The target is a thiamine pyrophosphate-binding protein from Chloroflexota.

Target sequence: MPSDQPVATGVSSEEIVSKLKNLGVDHVICIPDSYQKTLIARLTDDPDISFMIACTEDEAIGINAGLYIGGKNPVLVIQNNGIFASINTIKAIPLDAKIPTLMFVGQFQRDPMLPIEESKSRAVRMVEPTLETWGVPYYRIETPEDIGNIELGYKLAHDTLGPVAIIIGAPTI

Starting minibinder sequence: GTDEVIVYVRPANVDGEDVVEISIVVTRTDEDGNEKTARGVKVLPKDNFRKAAREYLEELKRLL

The predicted pose of the binder on its target:
């Protein structure tokens, strides 16, 4: 019984979108991520959210910062590898220029039946240590009880004027 | 009238210094449908970037 249960069970995409809309989020910049497929589908179809796909996570962070400067309330949906690929931009814009930046980060290739430290994927094992090294706070969303972490992460990003990652530890439902 | 604002921010390096570049396009459409556009690109220091960036945005709006 316990050995057959996933460590991360996933969270409803409907509930995630509801939380974002209640926070006044009106824009999403996305790099496609199979871990967040259902979330991306709902965001694409929501008439109250302007949804766009960027070519790279570096570009997405710059677009997010521009939307914030322009008075909008954006968030990012990206993949764990995007943290590594964009770390210089995360430093230069959200950290150094103090731009609130909430990033939904899918743990691509994570087996949700296993703890992160047992993953064969280096990306899965290294995303949190990388964020810690650069002083980027993060929250895990792995089970329905974690849904409140979205609001906590959003408030932290805006209170600190910096980046915060929401780590999606199982495919969204 | 309405204002449409497009802003993009990217990191840059000028003479070995890490800086942030902002690109802004503001388009104002009046009640008759006539459009005026102000656009600019500026390198801003990272310290107080949000304030400097918003001031630059307002400067461009005043040209319209």

All structures and binding effects described here are computed predictions; none has been measured.

## Variant 1

V9I+R10L+L57T alters the binder's first strand and its helix. Val9 makes a backbone hydrogen bond with target Gly62 and rests against Ala65 and Ile93. Binder Arg10 grazes target Ile93, and the helical Leu57 grazes target Ile69 and Gly70.

Predicted binding is much weaker, and the starting design remains the incumbent. No reliable bound structure emerges, so the loss cannot be traced to a particular contact or edit.

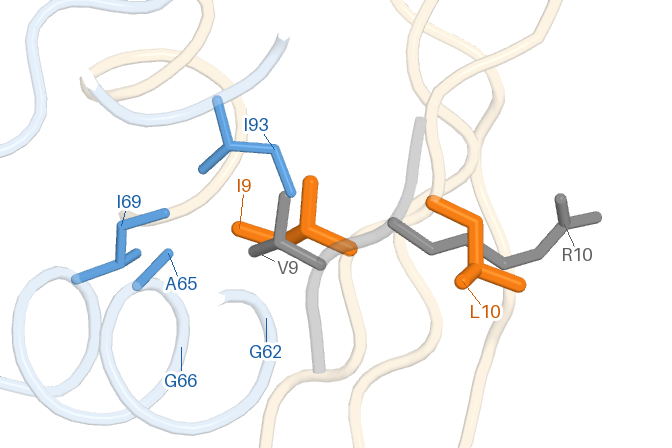
V9I and R10L are shown near target Gly62, Ala65 and Ile93, with old side chains gray, new ones orange and target residues blue. Here and below, any dashes link polar atoms that lie close in one sampled model; only those that persist from model to model count as bonds in the text.

## Variant 2

In V7I+D18E+K51E, binder Val7 on the first strand originally lies against target Gly66 and Ile69. Asp18 on the second strand forms a salt bridge with target Lys91, while Lys51 on the binder's helix has no lasting contact.

The result is a predicted gain, and all three edits are carried forward. Ile7 and Glu18 keep the same partners, although Glu18 sits near the like-charged target Asp96, and binder Tyr8 gains contact with target Glu59. Isoleucine may better fill the space over glycine, and glutamate may reach lysine more easily, but neither effect is isolated.

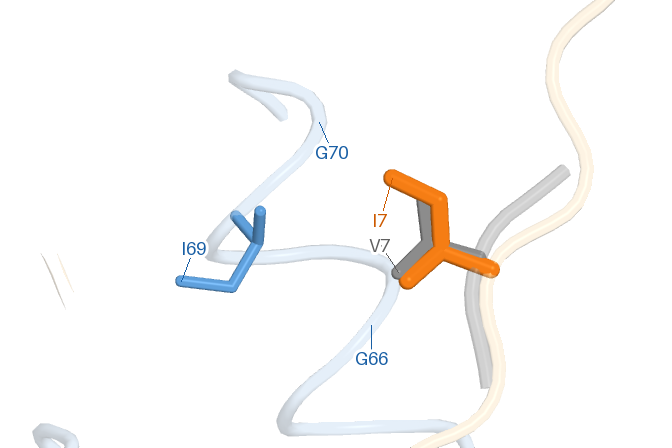
V7I is shown beside target Gly66, Ile69 and Gly70.

## Variant 3

R10K+N48G replaces binder Arg10, which brushes target Ile93 from the first strand, and Asn48, a binder loop residue with no stable contact.

Predicted binding is improved, making this variant the incumbent. Lys10 touches Ile93 just as lightly and Gly48 gains no partner, so the contacts do not explain the result. Glycine might ease the turn into the binder's helix.

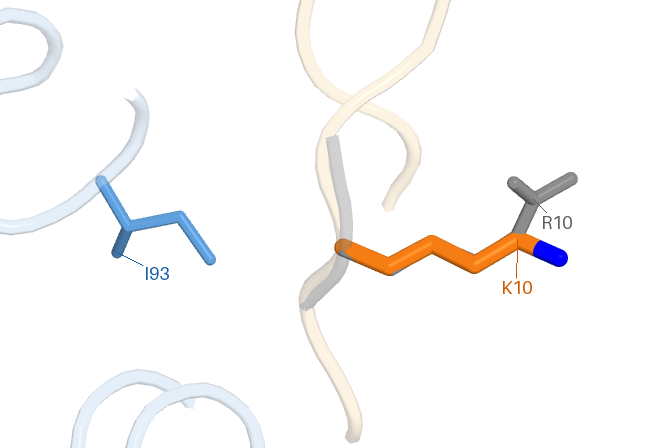
R10K appears next to target Ile93.

## Variant 4

V9R+K10I+K46M changes two first-strand residues and a loop residue. Binder Val9 contacts target Gly62, Ala65 and Ile93, Lys10 skims that same isoleucine, and loop Lys46 forms a salt bridge with target Asp96.

A large predicted loss follows, and the incumbent stays. The complex cannot be modelled with confidence. Plausibly, arginine puts a long, charged chain into a nonpolar site while methionine forfeits the salt bridge.

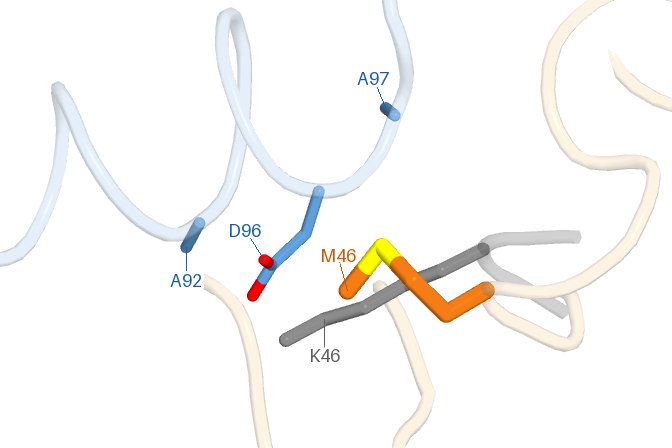
K46M is drawn with target Ala92, Asp96 and Ala97.

## Variant 5

E18Q+K46R alters both salt bridges: second-strand Glu18 pairs with target Lys91, and loop Lys46 with target Asp96.

The combination is predicted to be very harmful and is dropped. Gln18 hydrogen-bonds to target Asn88 and Lys91, while Arg46 keeps the bridge to Asp96 but lies near the positive Lys91. Removing the binder's negative charge may leave that repulsion uncompensated, at a cost that neutral hydrogen bonds do not repay.

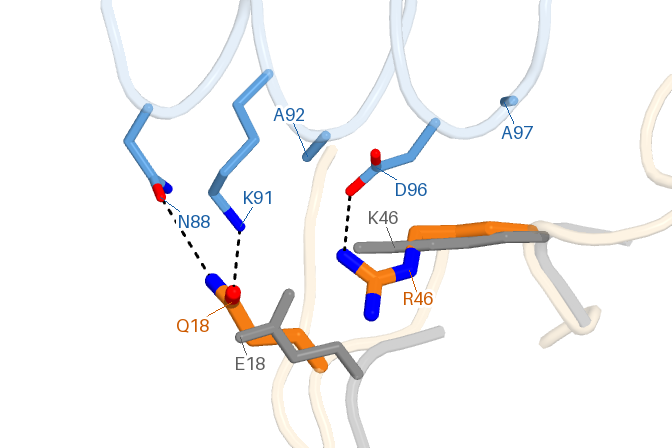
K46R and E18Q are shown among target Asn88, Lys91 and Asp96.

## Variant 6

I7V+V9I+R50I edits first-strand Ile7, which covers target Gly66 and Ile69, and Val9, which meets target Gly62, Ala65 and Ile93. On the binder's helix, Arg50 lies against target Tyr68, Ile69, Lys98, Ile99 and Leu161 and hydrogen-bonds to the Lys98 backbone.

Predicted binding is sharply reduced, and the incumbent is retained. No dependable pose is found. Isoleucine lacks both the reach and the hydrogen-bond donors of Arg50, a likely cost, though the strand edits may contribute.

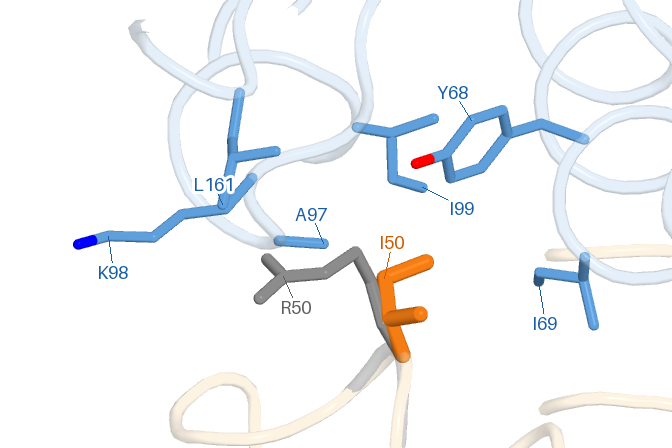
R50I is shown with target Tyr68, Ile69, Lys98, Ile99 and Leu161.

## Variant 7

P11I+E18A replaces first-strand Pro11, which sits against target Ala92 and Ile93, and second-strand Glu18, the partner of target Lys91.

These edits are predicted to impair binding severely and are not kept. Ile11 touches target Asn88, Thr89 and Ala92 but no longer Ile93, and Ala18 has no steady contact. The missing salt bridge and the shift of nonpolar packing toward more polar residues could both matter.

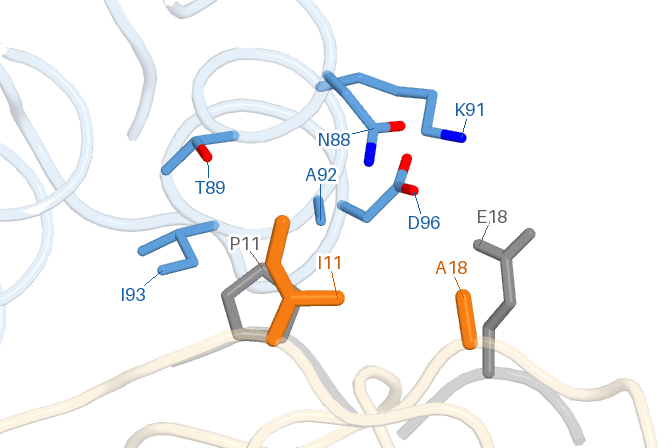
P11I and E18A appear with target Asn88, Thr89, Lys91, Ala92 and Ile93.

## Variant 8

In K46V+A53L, the binder's loop Lys46 starts out paired with target Asp96, and its helical Ala53 rests on target Ile69.

Predicted binding is far weaker, so the incumbent stands. The variant has no trustworthy placement on the target. Valine cannot form the salt bridge, and leucine may be too bulky where the helix approaches Ile69.

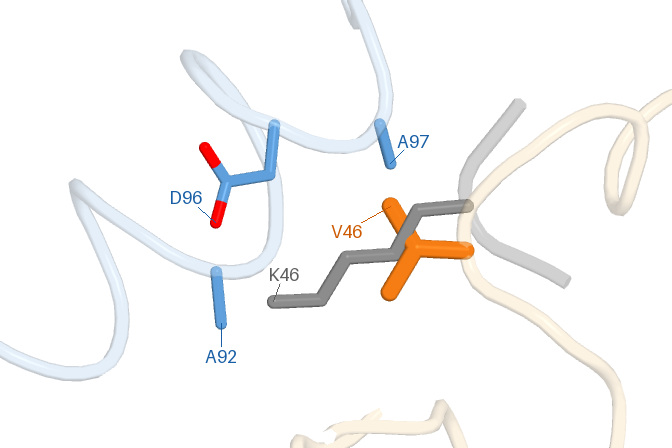
K46V is shown near target Ala92, Asp96 and Ala97.

## Variant 9

I7Y alone puts an aromatic ring on the first strand, where binder Ile7 contacts target Gly66 and Ile69.

This single edit brings a large predicted loss and is discarded. Tyr7 keeps those contacts and adds target Gly70, and binder Val9 now also presses on target Gly62. However, binder Arg50 loses target Tyr68 and Leu161, and binder Arg54 loses its hydrogen bond to the Tyr68 backbone. The ring probably wedges the helix away, so extra local contact comes at a price elsewhere.

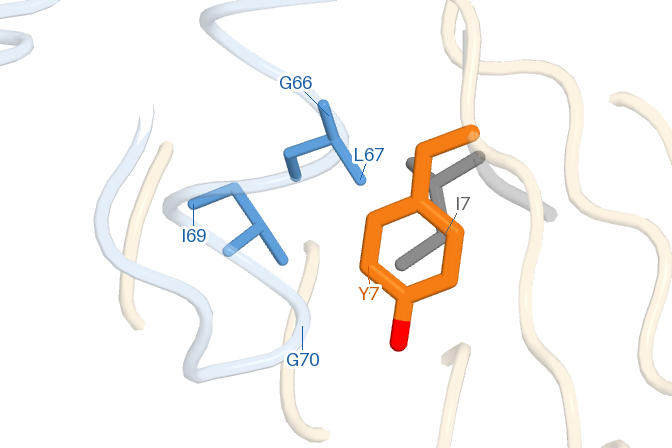
I7Y is drawn beside target Gly66, Leu67, Ile69 and Gly70.

## Variant 10

R50M+A53E changes the binder's helix, where Arg50 spans target Tyr68, Ile69, Lys98, Ile99 and Leu161, and Ala53 abuts that same Ile69.

The pair is predicted to be strongly harmful, leaving the incumbent in place. With no convincing bound model, the cause is uncertain. Methionine cannot reproduce the hydrogen bond to the target's Lys98 backbone, and glutamate would press a charge against a nonpolar side chain.

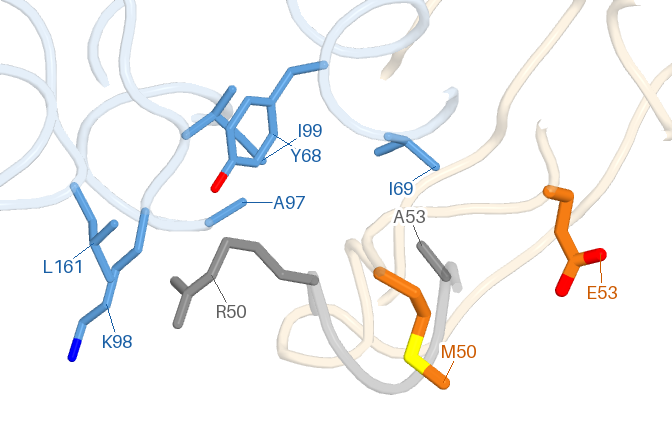
R50M and A53E are shown with target Tyr68, Ile69, Lys98 and Ile99.

## Variant 11

I7L+V20W+R54M spans two strands and the helix. Binder Ile7 covers target Gly66 and Ile69, second-strand Val20 grazes target Ala92 and Ala97, and helical Arg54 hydrogen-bonds to the target backbone at Tyr68 and Ile69.

Predicted binding is greatly reduced, and none of the edits is kept. The binding mode is unresolved. Tryptophan may overfill its space, methionine cannot make arginine's hydrogen bonds, and leucine's different branching may fit less well.

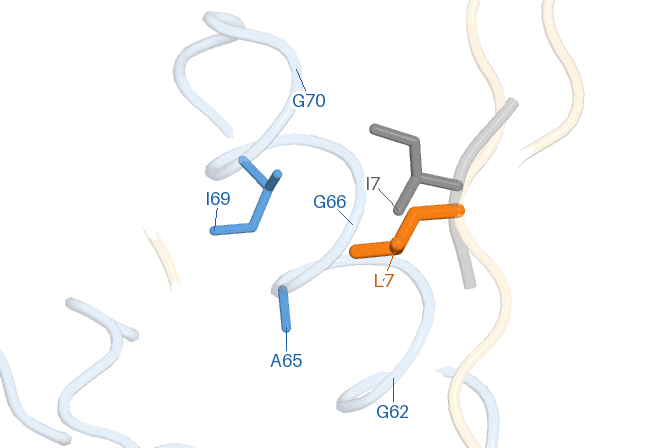
I7L is shown near target Gly66, Ile69 and Gly70, with the variant laid onto the incumbent's pose.

## Variant 12

V9I+D15N+R54K edits first-strand Val9, in contact with target Gly62, Ala65 and Ile93, and binder loop residue Asp15, which has no regular partner. Helical Arg54 bonds to the target backbone at Tyr68 and Ile69.

Predicted binding is weaker, and the incumbent holds. Ile9 keeps valine's contacts and adds target Gly66, while Asn15 stays unengaged. Lys54 leans on Ile69 without the hydrogen bonds. Their loss is a plausible cause, although crowding by Ile9 cannot be excluded.

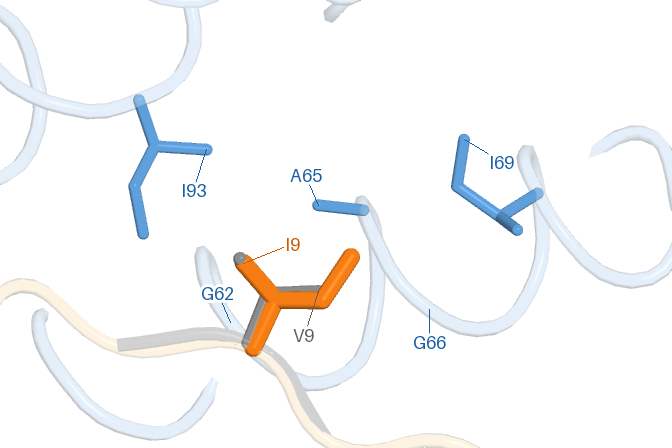
V9I appears among target Gly62, Ala65, Gly66 and Ile93.

## Variant 13

I7F+F49L adds a ring to the first strand and removes one from the helix. Binder Ile7 contacts target Gly66 and Ile69, and binder Phe49 nestles among target Ile69, Ala97 and Ile99.

The predicted loss is large, and the variant is set aside. Phe7 extends to target Gly70, while Leu49 no longer reaches Ile99. Binder Arg50 gives up target Lys98 and hydrogen-bonds to Tyr68, and binder Arg54 loses its bond to the Tyr68 backbone. As with I7Y, a ring may displace the helix, here possibly compounded by poorer filling at position 49.

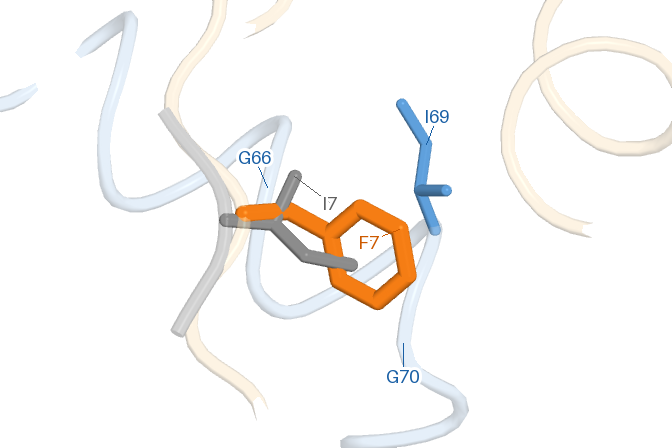
I7F is shown against target Gly66, Ile69 and Gly70.

## Variant 14

V20L lengthens a second-strand binder residue that only just reaches target Ala92 and Ala97.

Predicted binding is stronger, and the variant becomes the incumbent. Leu20 adds a light contact with target Ile93. Binder Lys46 now touches target Ala92 and approaches the like-charged Lys91, while binder Arg50 loses target Leu161. Leucine probably fills a nonpolar gap more fully, although its contacts remain light.

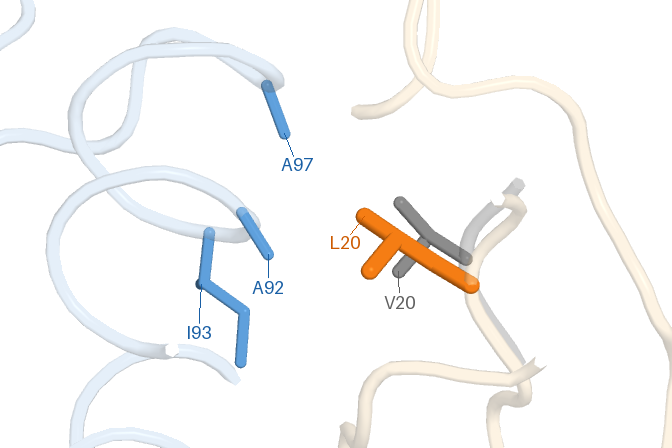
V20L is drawn with target Ala92, Ile93 and Ala97.

## Variant 15

I7V+L57K shortens first-strand Ile7, which lies over target Gly66 and Ile69, and replaces helical Leu57, which brushes target Ile69 and Gly70.

Together they are predicted to impair binding and are not adopted. Val7 keeps the same partners, and Lys57 hydrogen-bonds to the Ile69 backbone, but binder Arg54 loses its bond to the backbone of target Tyr68. Looser packing at position 7 or competition between the neighbouring positive side chains could be responsible.

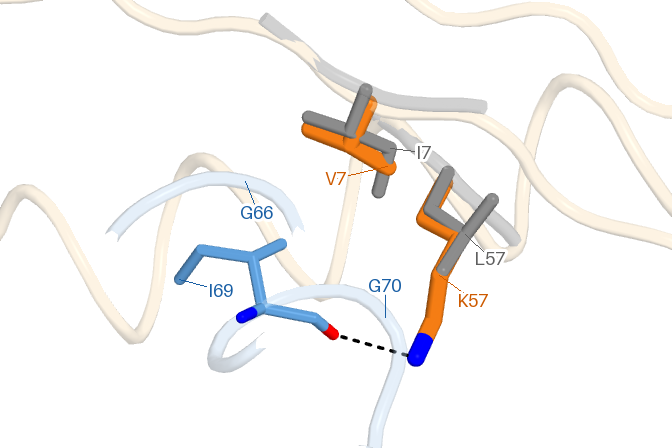
I7V and L57K are shown beside target Gly66, Ile69 and Gly70.

## Variant 16

I6V trims binder Ile6, a first-strand residue with no persistent target contact.

Predicted binding is essentially unchanged, and the incumbent keeps Ile6. Val6 also makes no steady contact, suggesting that the removed methyl group matters little to the interface.

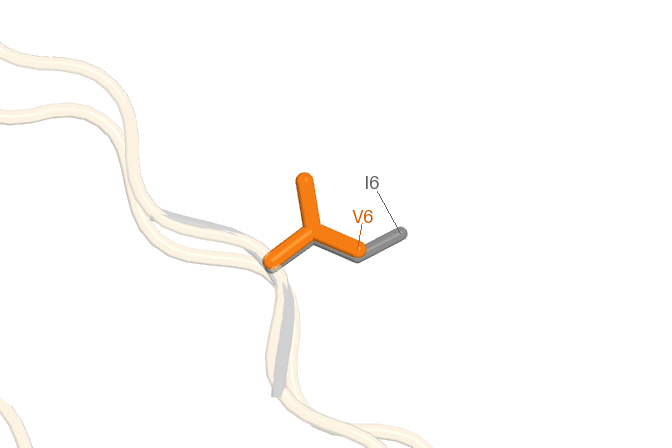
I6V is shown with no target residue close enough to draw.

## Variant 17

I6V+N13V+K36R changes binder Ile6 and Asn13 on the first strand and Lys36 on the third, none of which consistently touches the target.

The set is predicted to be harmless, but it offers no clear gain and is not carried forward. The new residues likewise lack stable contacts, which probably accounts for the tolerance.

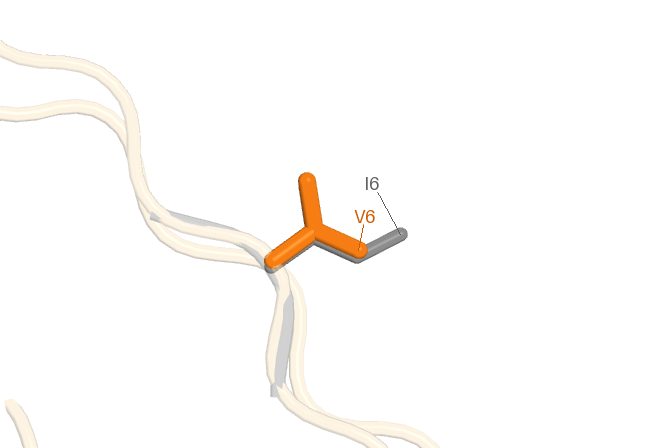
The I6V edit of this variant is shown, with no target residue within drawing range.

## Variant 18

T2D+K10P+L57A replaces binder loop residue Thr2, which has no steady contact, first-strand Lys10, which skims target Ile93, and helical Leu57, which skims target Ile69 and Gly70.

Predicted binding is much weaker, and the incumbent is kept. None of the new residues holds a contact, and the binder shifts. Its Tyr8 leaves target Gly62 and Ile63, and its Val9 loses the backbone bond to Gly62. Instead, binder Val5 meets target Gly66 and bonds to the Leu67 backbone, and binder Ile6 touches Ile63. Proline, with its restricted backbone and missing amide hydrogen, may distort the strand, though its effect is not isolated.

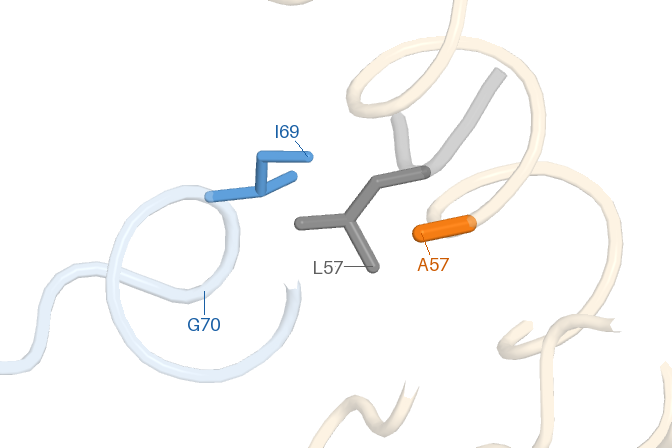
L57A is shown near target Ile69 and Gly70.

## The final design

The best design overall is variant 14, which carries V7I+R10K+D18E+V20L+N48G+K51E. Its predicted binding is far stronger than that of the starting design, and its interface is modelled with confidence.

Final sequence: GTDEVIIYVKPANVDGEEVLEISIVVTRTDEDGNEKTARGVKVLPKDGFREAAREYLEELKRLL

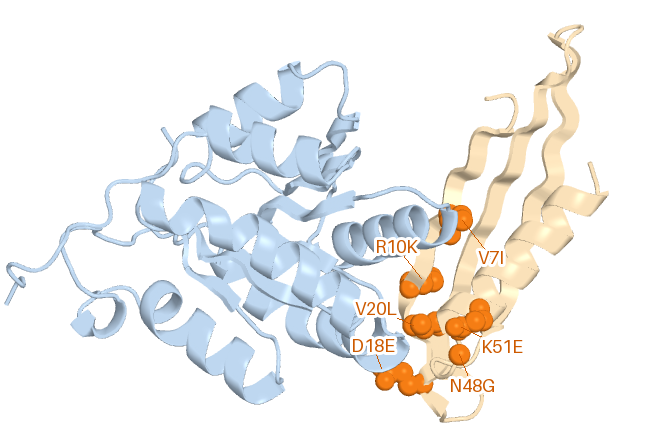
The whole final complex is shown with the target pale blue, the binder pale orange and side chains that differ from the start as orange spheres.

## What the predictions favor

The predictions favor a binder strand lying close against the target's helical surface around Gly62 and Gly66. Binder Ile7, Tyr8, Val9 and Pro11 supply the packing, and Val9 adds a backbone hydrogen bond. Moderately sized aliphatic residues suit this face: isoleucine at position 7, valine at 9 and leucine at 20, the last being the only gain isolated to one edit.

On the binder's helix, the favored pattern is an aromatic Phe49 and a small Ala53 against target Ile69, with Arg50 and Arg54 bonding to the target backbone at Lys98 and Tyr68. Complementary charges complete the interface, with binder Glu18 facing target Lys91 and binder Lys46 facing target Asp96. These positions were changed only in combinations, so their individual importance is inferred.

The clearest thing to avoid is an aromatic ring at position 7. Combined edits also argue against charge at positions 9 or 53, proline at 10, very bulky residues at 20, and removal of the salt bridges or either of the two helix arginines at the interface.